The target is the head-to-tail stopper from Brevibacillus: MPLVPMNNKITVYPALLDDEGNPKTDEWDRPVYGGPFSLRCRIQEKTKLVRAQTNQGGVHGVTSQEVVSSAQVLCDRLAPIGDQDRIEFTDELGRVHQYSPLAIEIKRNIGGKPILTEVAL

The starting design is a minibinder of 77 residues: SNYYEIEGVSKEEVKELWEKLDDNREDIKRYYKQGKIDKAFITSVLLPQVKKVLKSKEQQLKWFNNFFEELEKEVAQ

Predicted starting complex, target first:
């Protein structure tokens, strides 16, 4: 039984990654995604600071910084959402909102079993 | 093969690690078979728990090789 009611649904476009964990790209250097799937969730408007990895211009690699998140997605147990994925949500007005996850936190019990996946958008 | 044999770690500790991850393994197996996640995703999810038991990179790599070998066998069925 999920920890919270899962009244919402999102569409996840899973990032296709190479053996080194980098996004696969097409001929035009655009990320390639796998087949989309729906995932039941709870979407909450919640403003908070989250630590997210960023790629600063002129700086190699990834740095970590605090950014503002205005929404959270809560999924039961372990959700198949990666940090390079694209997420779509259709609101009650039929408008499609597109997100890239800012942060993913897996909540675990004492034994280390995932019990909730929180995605900051 | 005996997935509990990892040099430098007791079989009991390795067995406990497998048992703690059992429910995670079922979700992982389902998502992997469906093409929703890949090996890199799985490694990132499991590594924190694996590191609590297996301290060296060699031990961790051996465990993950065993895990993926079993996963691929189960998915191929």
């Amino acid at each position: 039984m999920p920890l919270v009611p899962m009244n919402n649904k999102i569409t996840v476009y899973p990032a296709l990654l190479d053996d080194e964990g980098n996004p696969k790209t097409d001929e035009w250097d655009r990320p390639v995604y796998g087949g989309p799937f729906s995932l039941r969730c709870r979407i909450q408007e919640k403003t908070k600071l989250v630590r997210a990895q960023t790629n600063q211009g002129g700086v190699h690699g990834v740095t970590s910084q605090e950014v503002v998140s205005s929404a959270q997605v809560l999924c039961d147990r372990l959700a198949p959402i990666g940090d390079q994925d694209r997420i779509e949500f259709t609101d009650e007005l039929g408008r499609v909102h597109q997100y890239s996850p800012l942060a993913i936190e897996i909540k675990r019990n004492i034994g280390g079993k995932p019990i909730l996946t929180e995605v900051a958008l | 093969s005996n997935y509990y044999e990892i040099e430098g770690v007791s079989k009991e500790e390795v067995k406990e690690l497998w048992e703690k991850l059992d429910d995670n393994r079922e979700d992982i197996k389902r998502y992997y078979k469906q093409g929703k996640i890949d090996k890199a995703f799985i490694t990132s999810v499991l590594l924190p728990q694996v590191k609590k038991v297996l301290k060296s990179k060699e031990q961790q790599l051996k465990w993950f090789n065993n895990f993926f070998e079993e996963l691929e066998k189960e998915v191929a069925q």

The site is built mostly from target loops. One part is largely nonpolar, around Leu78, Pro80 and the strand residue Phe37; another holds the positively charged Arg108 and Lys113, along with Gly112 and Pro114. In the starting binder's first helix, Asp23 and Asp27 form salt bridges with target Lys113 and Arg77, Asn24 rests on target Pro114, and Tyr31 meets target Leu78 and Pro80. The binder's loop sets Lys36 and Ile37 against that same Pro80, and its second helix brings Val45 to target Leu78 and Gln49 to target Gly112.

All structures and binding outcomes here are computed predictions, not measurements. Each design is made from the best one so far, called the parent, and compared with it. Changes always refer to binder residues.

Asp22Lys + Asn24Asp + Asp38Asn ranks far better than the start and becomes the parent. Binder Asp24 still lies against target Pro114 and adds a salt bridge with target Arg108, a pairing of opposite charges that neutral asparagine cannot offer. Position 22 has no lasting target contact in either form, and position 38 only grazes target Leu17. Elsewhere, binder Lys20 reaches target Gly112 and binder Gln49 moves to Arg108, while the Asp23 salt bridge and a hydrogen bond from the Val45 backbone to Arg108 are lost. The new charge pair is a plausible source of the gain, but the three changes cannot be separated here.

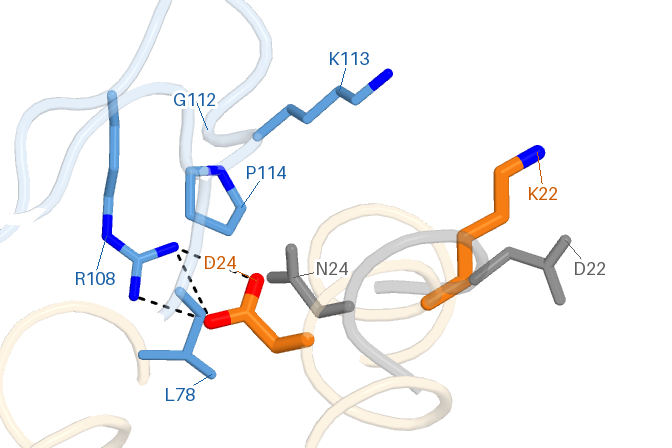
Asn24Asp and Asp22Lys, with old side chains in gray, new ones in orange, and target residues including Arg108, Lys113 and Pro114 in blue. In every panel, a dashed line is a polar contact in that particular model; the text follows the consensus of the predictions, so the two can differ.

Phe41Arg + Gln49His is predicted to be severely damaging. In the parent, Phe41 spreads its ring across target Leu78, Pro80, Ile81 and Gly82, and Gln49 leans on target Arg108. The variant cannot be placed reliably on the target, so there are no new contacts to read. A charged arginine probably suits that nonpolar patch poorly, though the histidine may contribute.

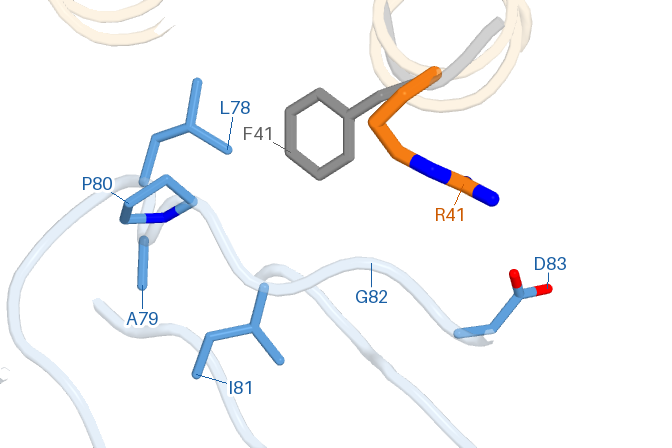
Phe41Arg, overlaid on the parent's pose, beside target Leu78, Pro80, Ile81 and Gly82.

With Asp24Glu + Lys39Met + Phe41Ile, predicted binding is greatly reduced, and no dependable complex emerges. Glutamate lengthens the acid facing target Arg108, isoleucine replaces the broad ring over target Pro80 to Gly82, and binder Lys39 has no regular contact to lose. That makes positions 24 and 41 the likelier causes.

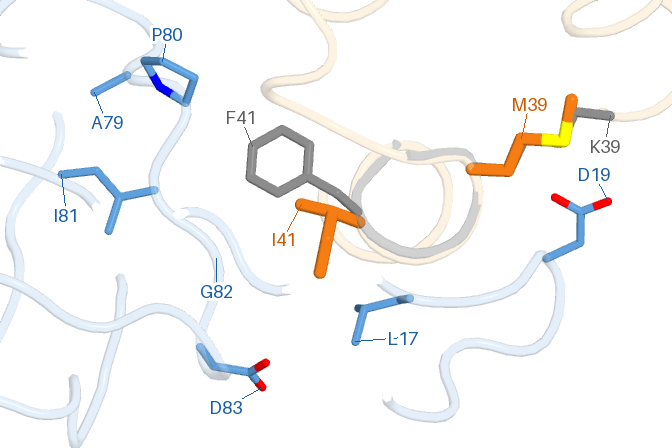
Phe41Ile and Lys39Met on the parent's pose, with target Leu17, Asp19 and Ala79 through Asp83.

Leu21Val + Ile37Leu ranks far worse, and its position on the target is uncertain. The parent's Leu21 only brushes target Arg108, while its Ile37 sits against target Pro80. Both changes keep the side chain hydrophobic, so size or branching may matter, either at the interface or within the binder's own fold.

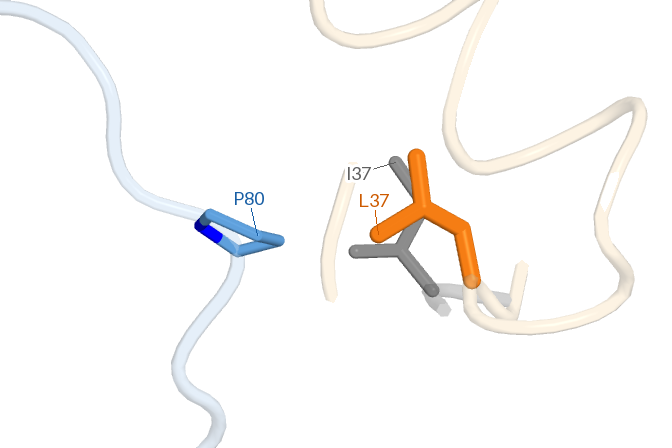
Ile37Leu, superimposed on the parent's pose, next to target Pro80.

Tyr31Ala is much less likely to bind, by the model, which finds no convincing arrangement for it. The parent's tyrosine donates a hydrogen bond to the backbone of target Leu78 and lays its ring against Leu78 and Pro80. A methyl group can replace neither role. Because this is a single change, the loss can be assigned to position 31.

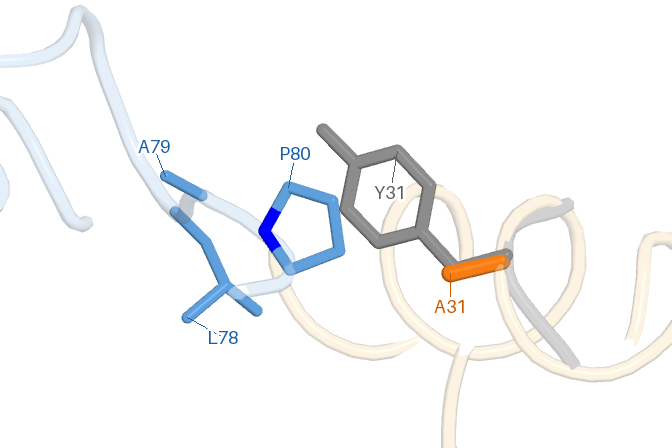
Tyr31Ala in the parent's pose, facing target Leu78, Ala79 and Pro80.

Asn38Ile is predicted to impair binding sharply, leaving no trustworthy pose. Binder Asn38 makes only glancing contact with target Leu17, so the contacts do not explain so large an effect. One possibility is that the loop needs a backbone shape that asparagine adopts easily and isoleucine, branched close to the backbone, resists.

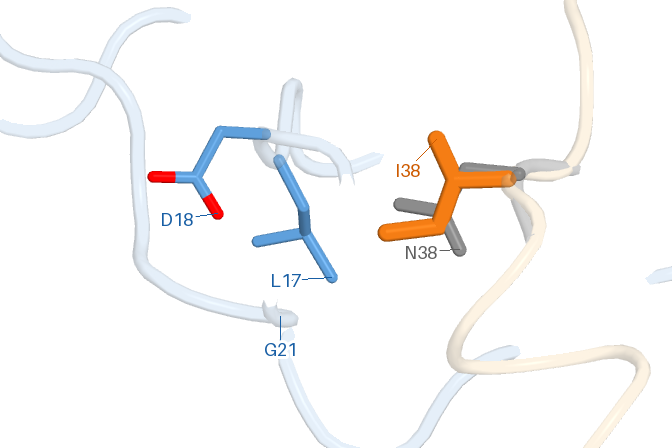
Asn38Ile, overlaid on the parent's pose, near target Leu17, Asp18 and Gly21.

Leu21Tyr + Asp27Gly + Asn38Phe ranks far below the parent, with no settled placement. All three original residues touch the target lightly: Leu21 at Arg108, Asp27 at Arg77 and Leu78, and Asn38 at Leu17. Two bulky rings could crowd their surroundings, and glycine tends to destabilize a helix, but no single cause can be picked out.

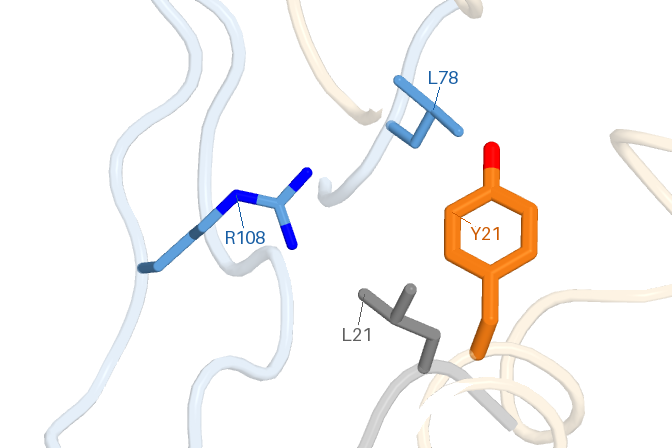
Leu21Tyr on the parent's pose, with target Leu78 and Arg108.

For Val45Met, predicted binding falls steeply. The parent's compact valine fits against target Ile106, whereas the methionine variant has no reliable bound structure. Both side chains are nonpolar, which suggests that the longer, more flexible one is the poorer fit for this space.

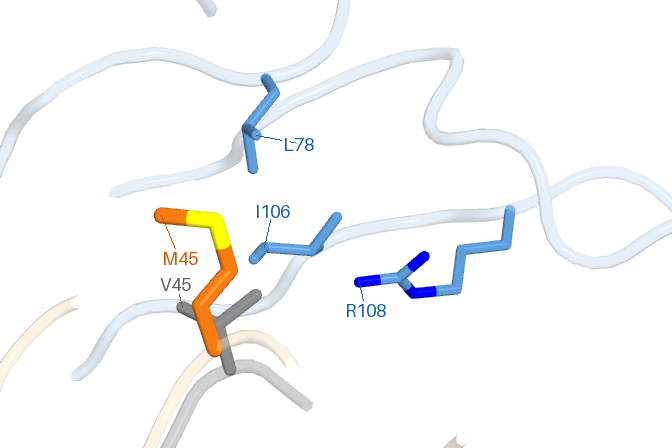
Val45Met with target Leu78, Ile106 and Arg108.

Val45Ile is predicted to be tolerated, ranking about level with the parent. Isoleucine keeps the contact with target Ile106 and also reaches target Leu78. Unlike methionine, it shares valine's branch at the beta carbon, which may be the shape this position prefers. The added contact brings no clear benefit, and the parent retains Val45.

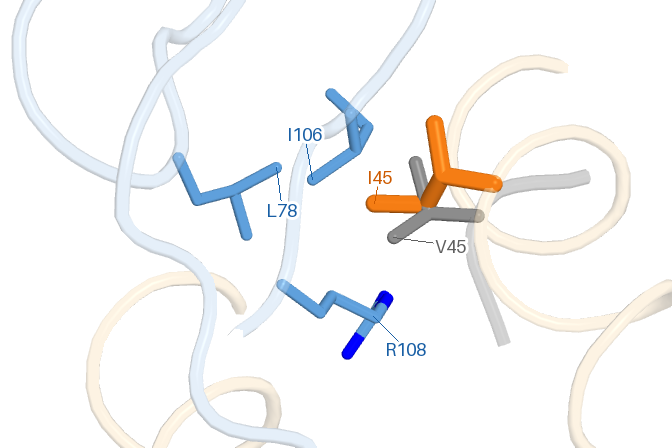
Val45Ile beside target Leu78, Ile106 and Arg108.

Asp24Asn + Val45Asp makes binding far less likely, by the model, and the complex is no longer well defined. The first change removes the charge that pairs with target Arg108; the second puts a charge where valine meets the nonpolar target Ile106. Either could be costly. The binder's net charge stays the same, so that total alone is a poor guide.

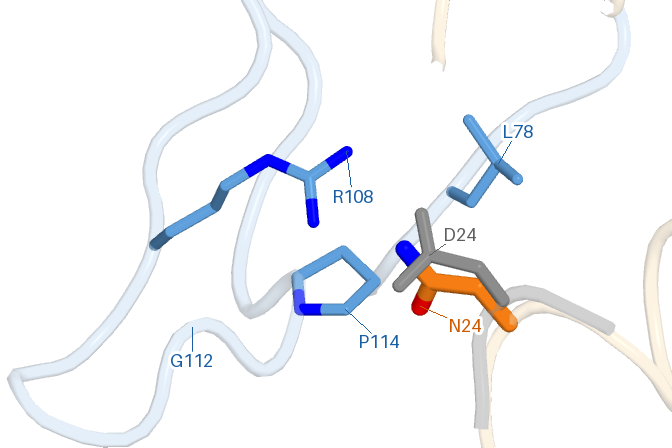
Asp24Asn, superimposed on the parent's pose, near target Arg108, Gly112 and Pro114.

Asp24Tyr + Tyr31Arg is predicted to be highly damaging and yields no credible pose. The binder gives up both its acid opposite target Arg108 and its ring against target Leu78 and Pro80. The result agrees with the sensitivity of position 31 seen in Tyr31Ala, although the blame here may be shared.

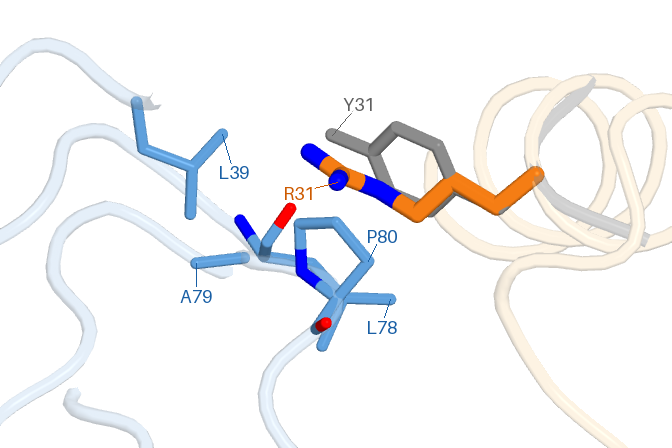
Tyr31Arg in the parent's pose, with target Leu39, Leu78, Ala79 and Pro80.

Asp24Tyr + Asn38Ile ranks much worse and cannot be positioned with confidence. Tyrosine cannot make the parent's salt bridge to target Arg108, but Asn38Ile already causes a large drop alone. This design therefore says little about tyrosine at position 24.

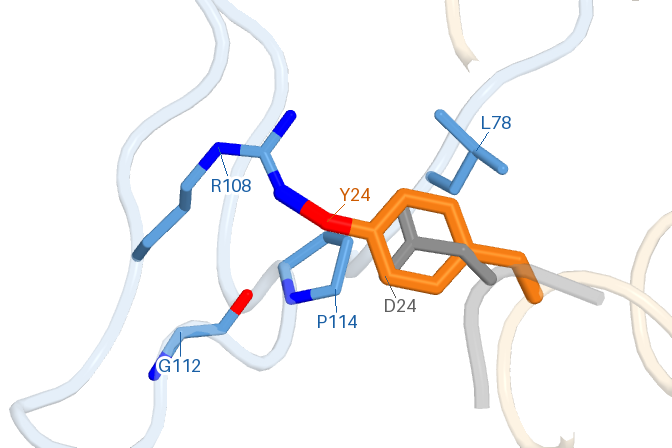
Asp24Tyr among target Leu78, Arg108, Gly112 and Pro114.

Lys36Val + Gln49Asp strongly reduces predicted binding, and the bound arrangement is unresolved. The parent's Lys36 lies along target Phe37 and Pro80, a reminder that much of a lysine side chain is hydrocarbon. Valine may be too short to do the same. Aspartate at 49 might seem a good partner for target Arg108, but any such benefit fails to rescue this pair.

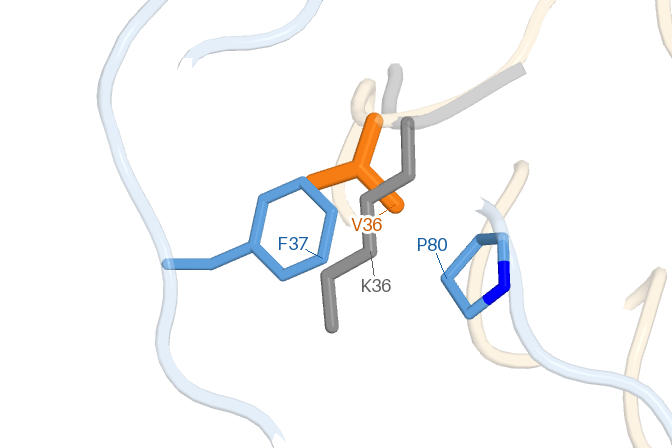
Lys36Val next to target Phe37 and Pro80.

Tyr31Phe + Phe41Ile + Val45Ile ranks worse than the parent. Binder Phe31 still covers target Leu78 and Pro80 but, lacking the hydroxyl, loses the hydrogen bond. Binder Ile41 keeps only target Gly82 from the patch that phenylalanine spans. Binder Ile45 touches target Leu78 and Ile106, and its backbone accepts a hydrogen bond from target Arg108. Since Val45Ile is tolerated alone, the cost probably lies at position 31, position 41 or both.

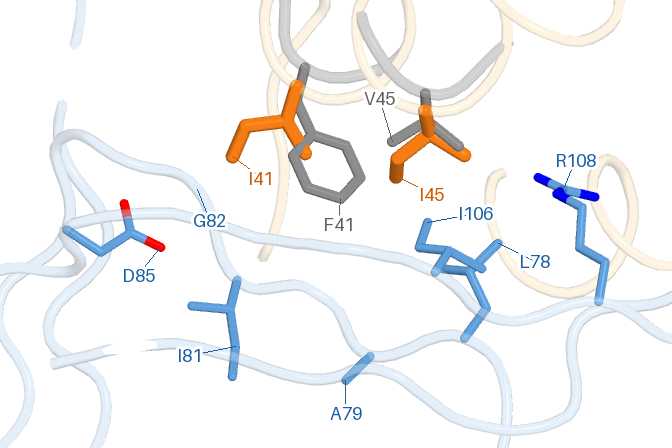
Phe41Ile and Val45Ile with target residues including Leu78, Ile81, Gly82, Ile106 and Arg108.

Lys20Ser + Asp24Pro is predicted to improve binding, and this design becomes the parent. Serine gives up the lysine's contacts with target Gly111 and Gly112. Proline stays against target Pro114 but cannot form the salt bridge with target Arg108, and binder Gln49 also leaves that arginine. In return, binder Asp23 pairs with target Lys113 again and the Val45 backbone regains its bond to Arg108. Removing a positive charge near this basic region may help, though this comparison alone cannot divide the credit.

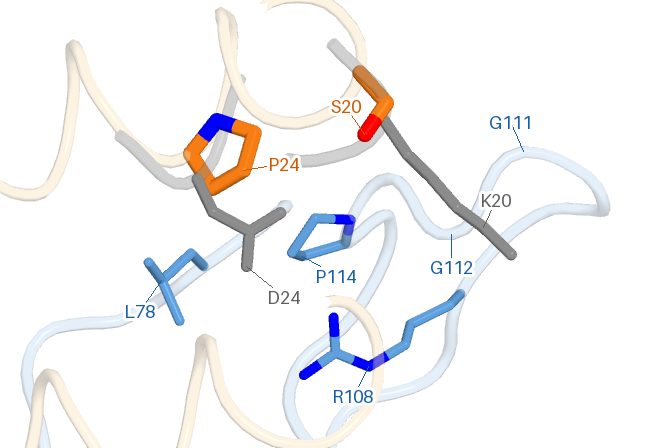
Asp24Pro and Lys20Ser near target Arg108, Gly111, Gly112 and Pro114.

Pro24Asp ranks better and is carried forward as the new parent. The salt bridge to target Arg108 returns, as does binder Gln49's contact with it, and binder Asn38 gains a hydrogen bond to the backbone of target Ala15. The Asp23 salt bridge and the Val45 backbone bond drop out again. Aspartate probably benefits from its charge, and perhaps from suiting a helix better than proline does.

This design differs from the Asp22Lys + Asn24Asp + Asp38Asn design only by Lys20Ser, and ranks above it. Serine is thus favored over lysine at position 20, and the proline seems to have been a cost that the serine outweighed.

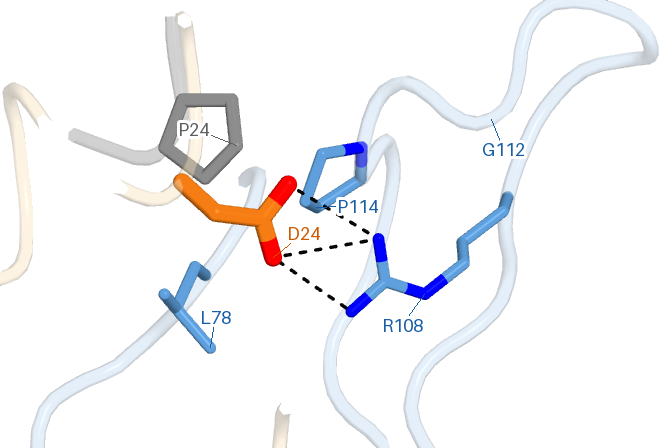
Pro24Asp with target Leu78, Arg108, Gly112 and Pro114.

Asn38Leu is predicted to impair binding severely, with no reliable fit to the target. In this parent, Asn38 touches target Leu17 as well as bonding to the Ala15 backbone, and leucine has no polar side-chain group to make that bond. Leucine also lacks isoleucine's beta branch, so branching cannot explain both results. A need for a small, polar side chain fits them better.

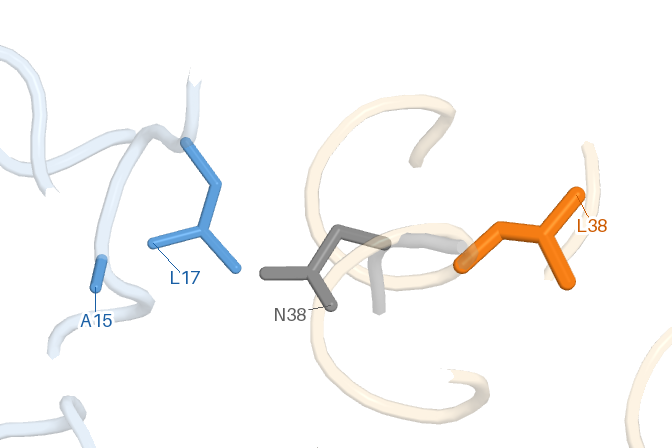
Asn38Leu beside target Ala15 and Leu17.

Ser20Asn + Asp23Ala + Asp24Trp is far less likely to bind, by the model. Binder Asn20 loses the serine's faint contact with target Gly111 and Gly112, while Ala23 still touches target Lys113. The tryptophan lies against target Arg108 and Pro114 and hydrogen-bonds to the Gly112 backbone, but the salt bridge is gone, as is the bond from binder Asn38 to target Ala15. The large ring's new contacts apparently do not repay what the three changes cost together.

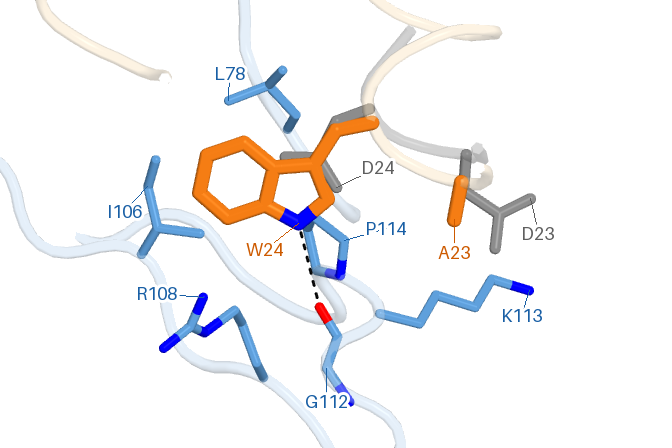
Asp24Trp and Asp23Ala with target residues including Arg108, Gly112, Lys113 and Pro114.

With Asp23Thr + Asp24Glu + Lys36Met, predicted binding is reduced, and the parent stands. Binder Glu24 preserves the salt bridge with target Arg108 and the contact with Pro114, Met36 still lies on target Phe37 and Pro80, and the Val45 backbone picks up its bond to Arg108. Binder Thr23, however, scarcely reaches target Lys113. The contacts explain little of the decline, though losing an acid near that lysine or lengthening the one at 24 could contribute.

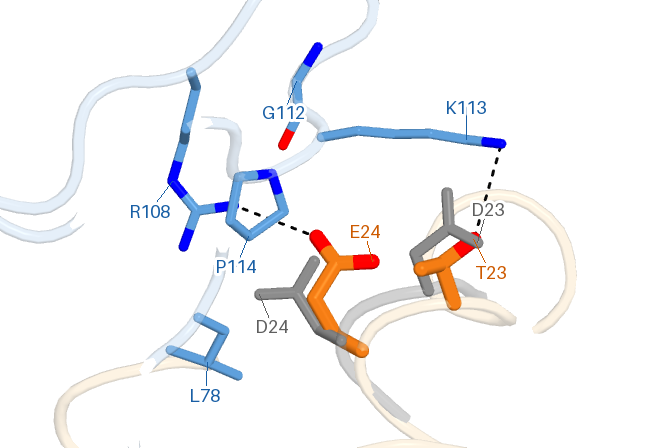
Asp24Glu and Asp23Thr near target Arg108, Lys113 and Pro114.

The best design overall is the one produced by Pro24Asp. It differs from the start by Lys20Ser + Asp22Lys + Asn24Asp + Asp38Asn, ranks far better, and has a confidently predicted interface.

Its sequence is: SNYYEIEGVSKEEVKELWESLKDDREDIKRYYKQGKINKAFITSVLLPQVKKVLKSKEQQLKWFNNFFEELEKEVAQ

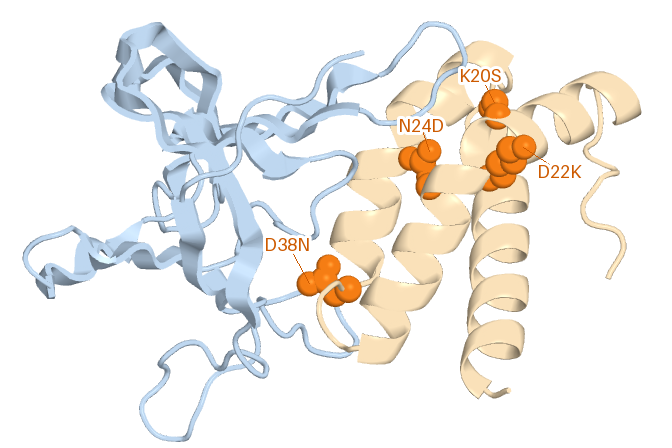
The whole final complex, with the target in pale blue, the binder in pale orange, and side chains that differ from the start as orange spheres.

The predictions favor a binder that covers the target's Leu78 to Gly82 loop with two aromatic residues: a tyrosine at 31, whose hydroxyl reaches the Leu78 backbone, and a phenylalanine at 41. Around them, they favor keeping the long Lys36 against target Phe37 and Pro80, Ile37 against Pro80, and a beta-branched nonpolar residue, valine or isoleucine, at 45 against target Leu78 and Ile106. Asparagine is preferred at 38, where it can bond to the backbone of target Ala15. Facing the target's basic region, the best-ranked arrangement has aspartate at 24 paired with Arg108 and serine in place of lysine at 20, with binder Gln49 and Asp23 resting on target Arg108 and Lys113.

The clearest things to avoid, each predicted to be damaging alone, are alanine at 31, isoleucine or leucine at 38, and methionine at 45. Designs with several changes also caution, less directly, against replacing Phe41, putting a charge at 41 or 45, shortening Lys36, or trading the acid at 24 for a bulky ring.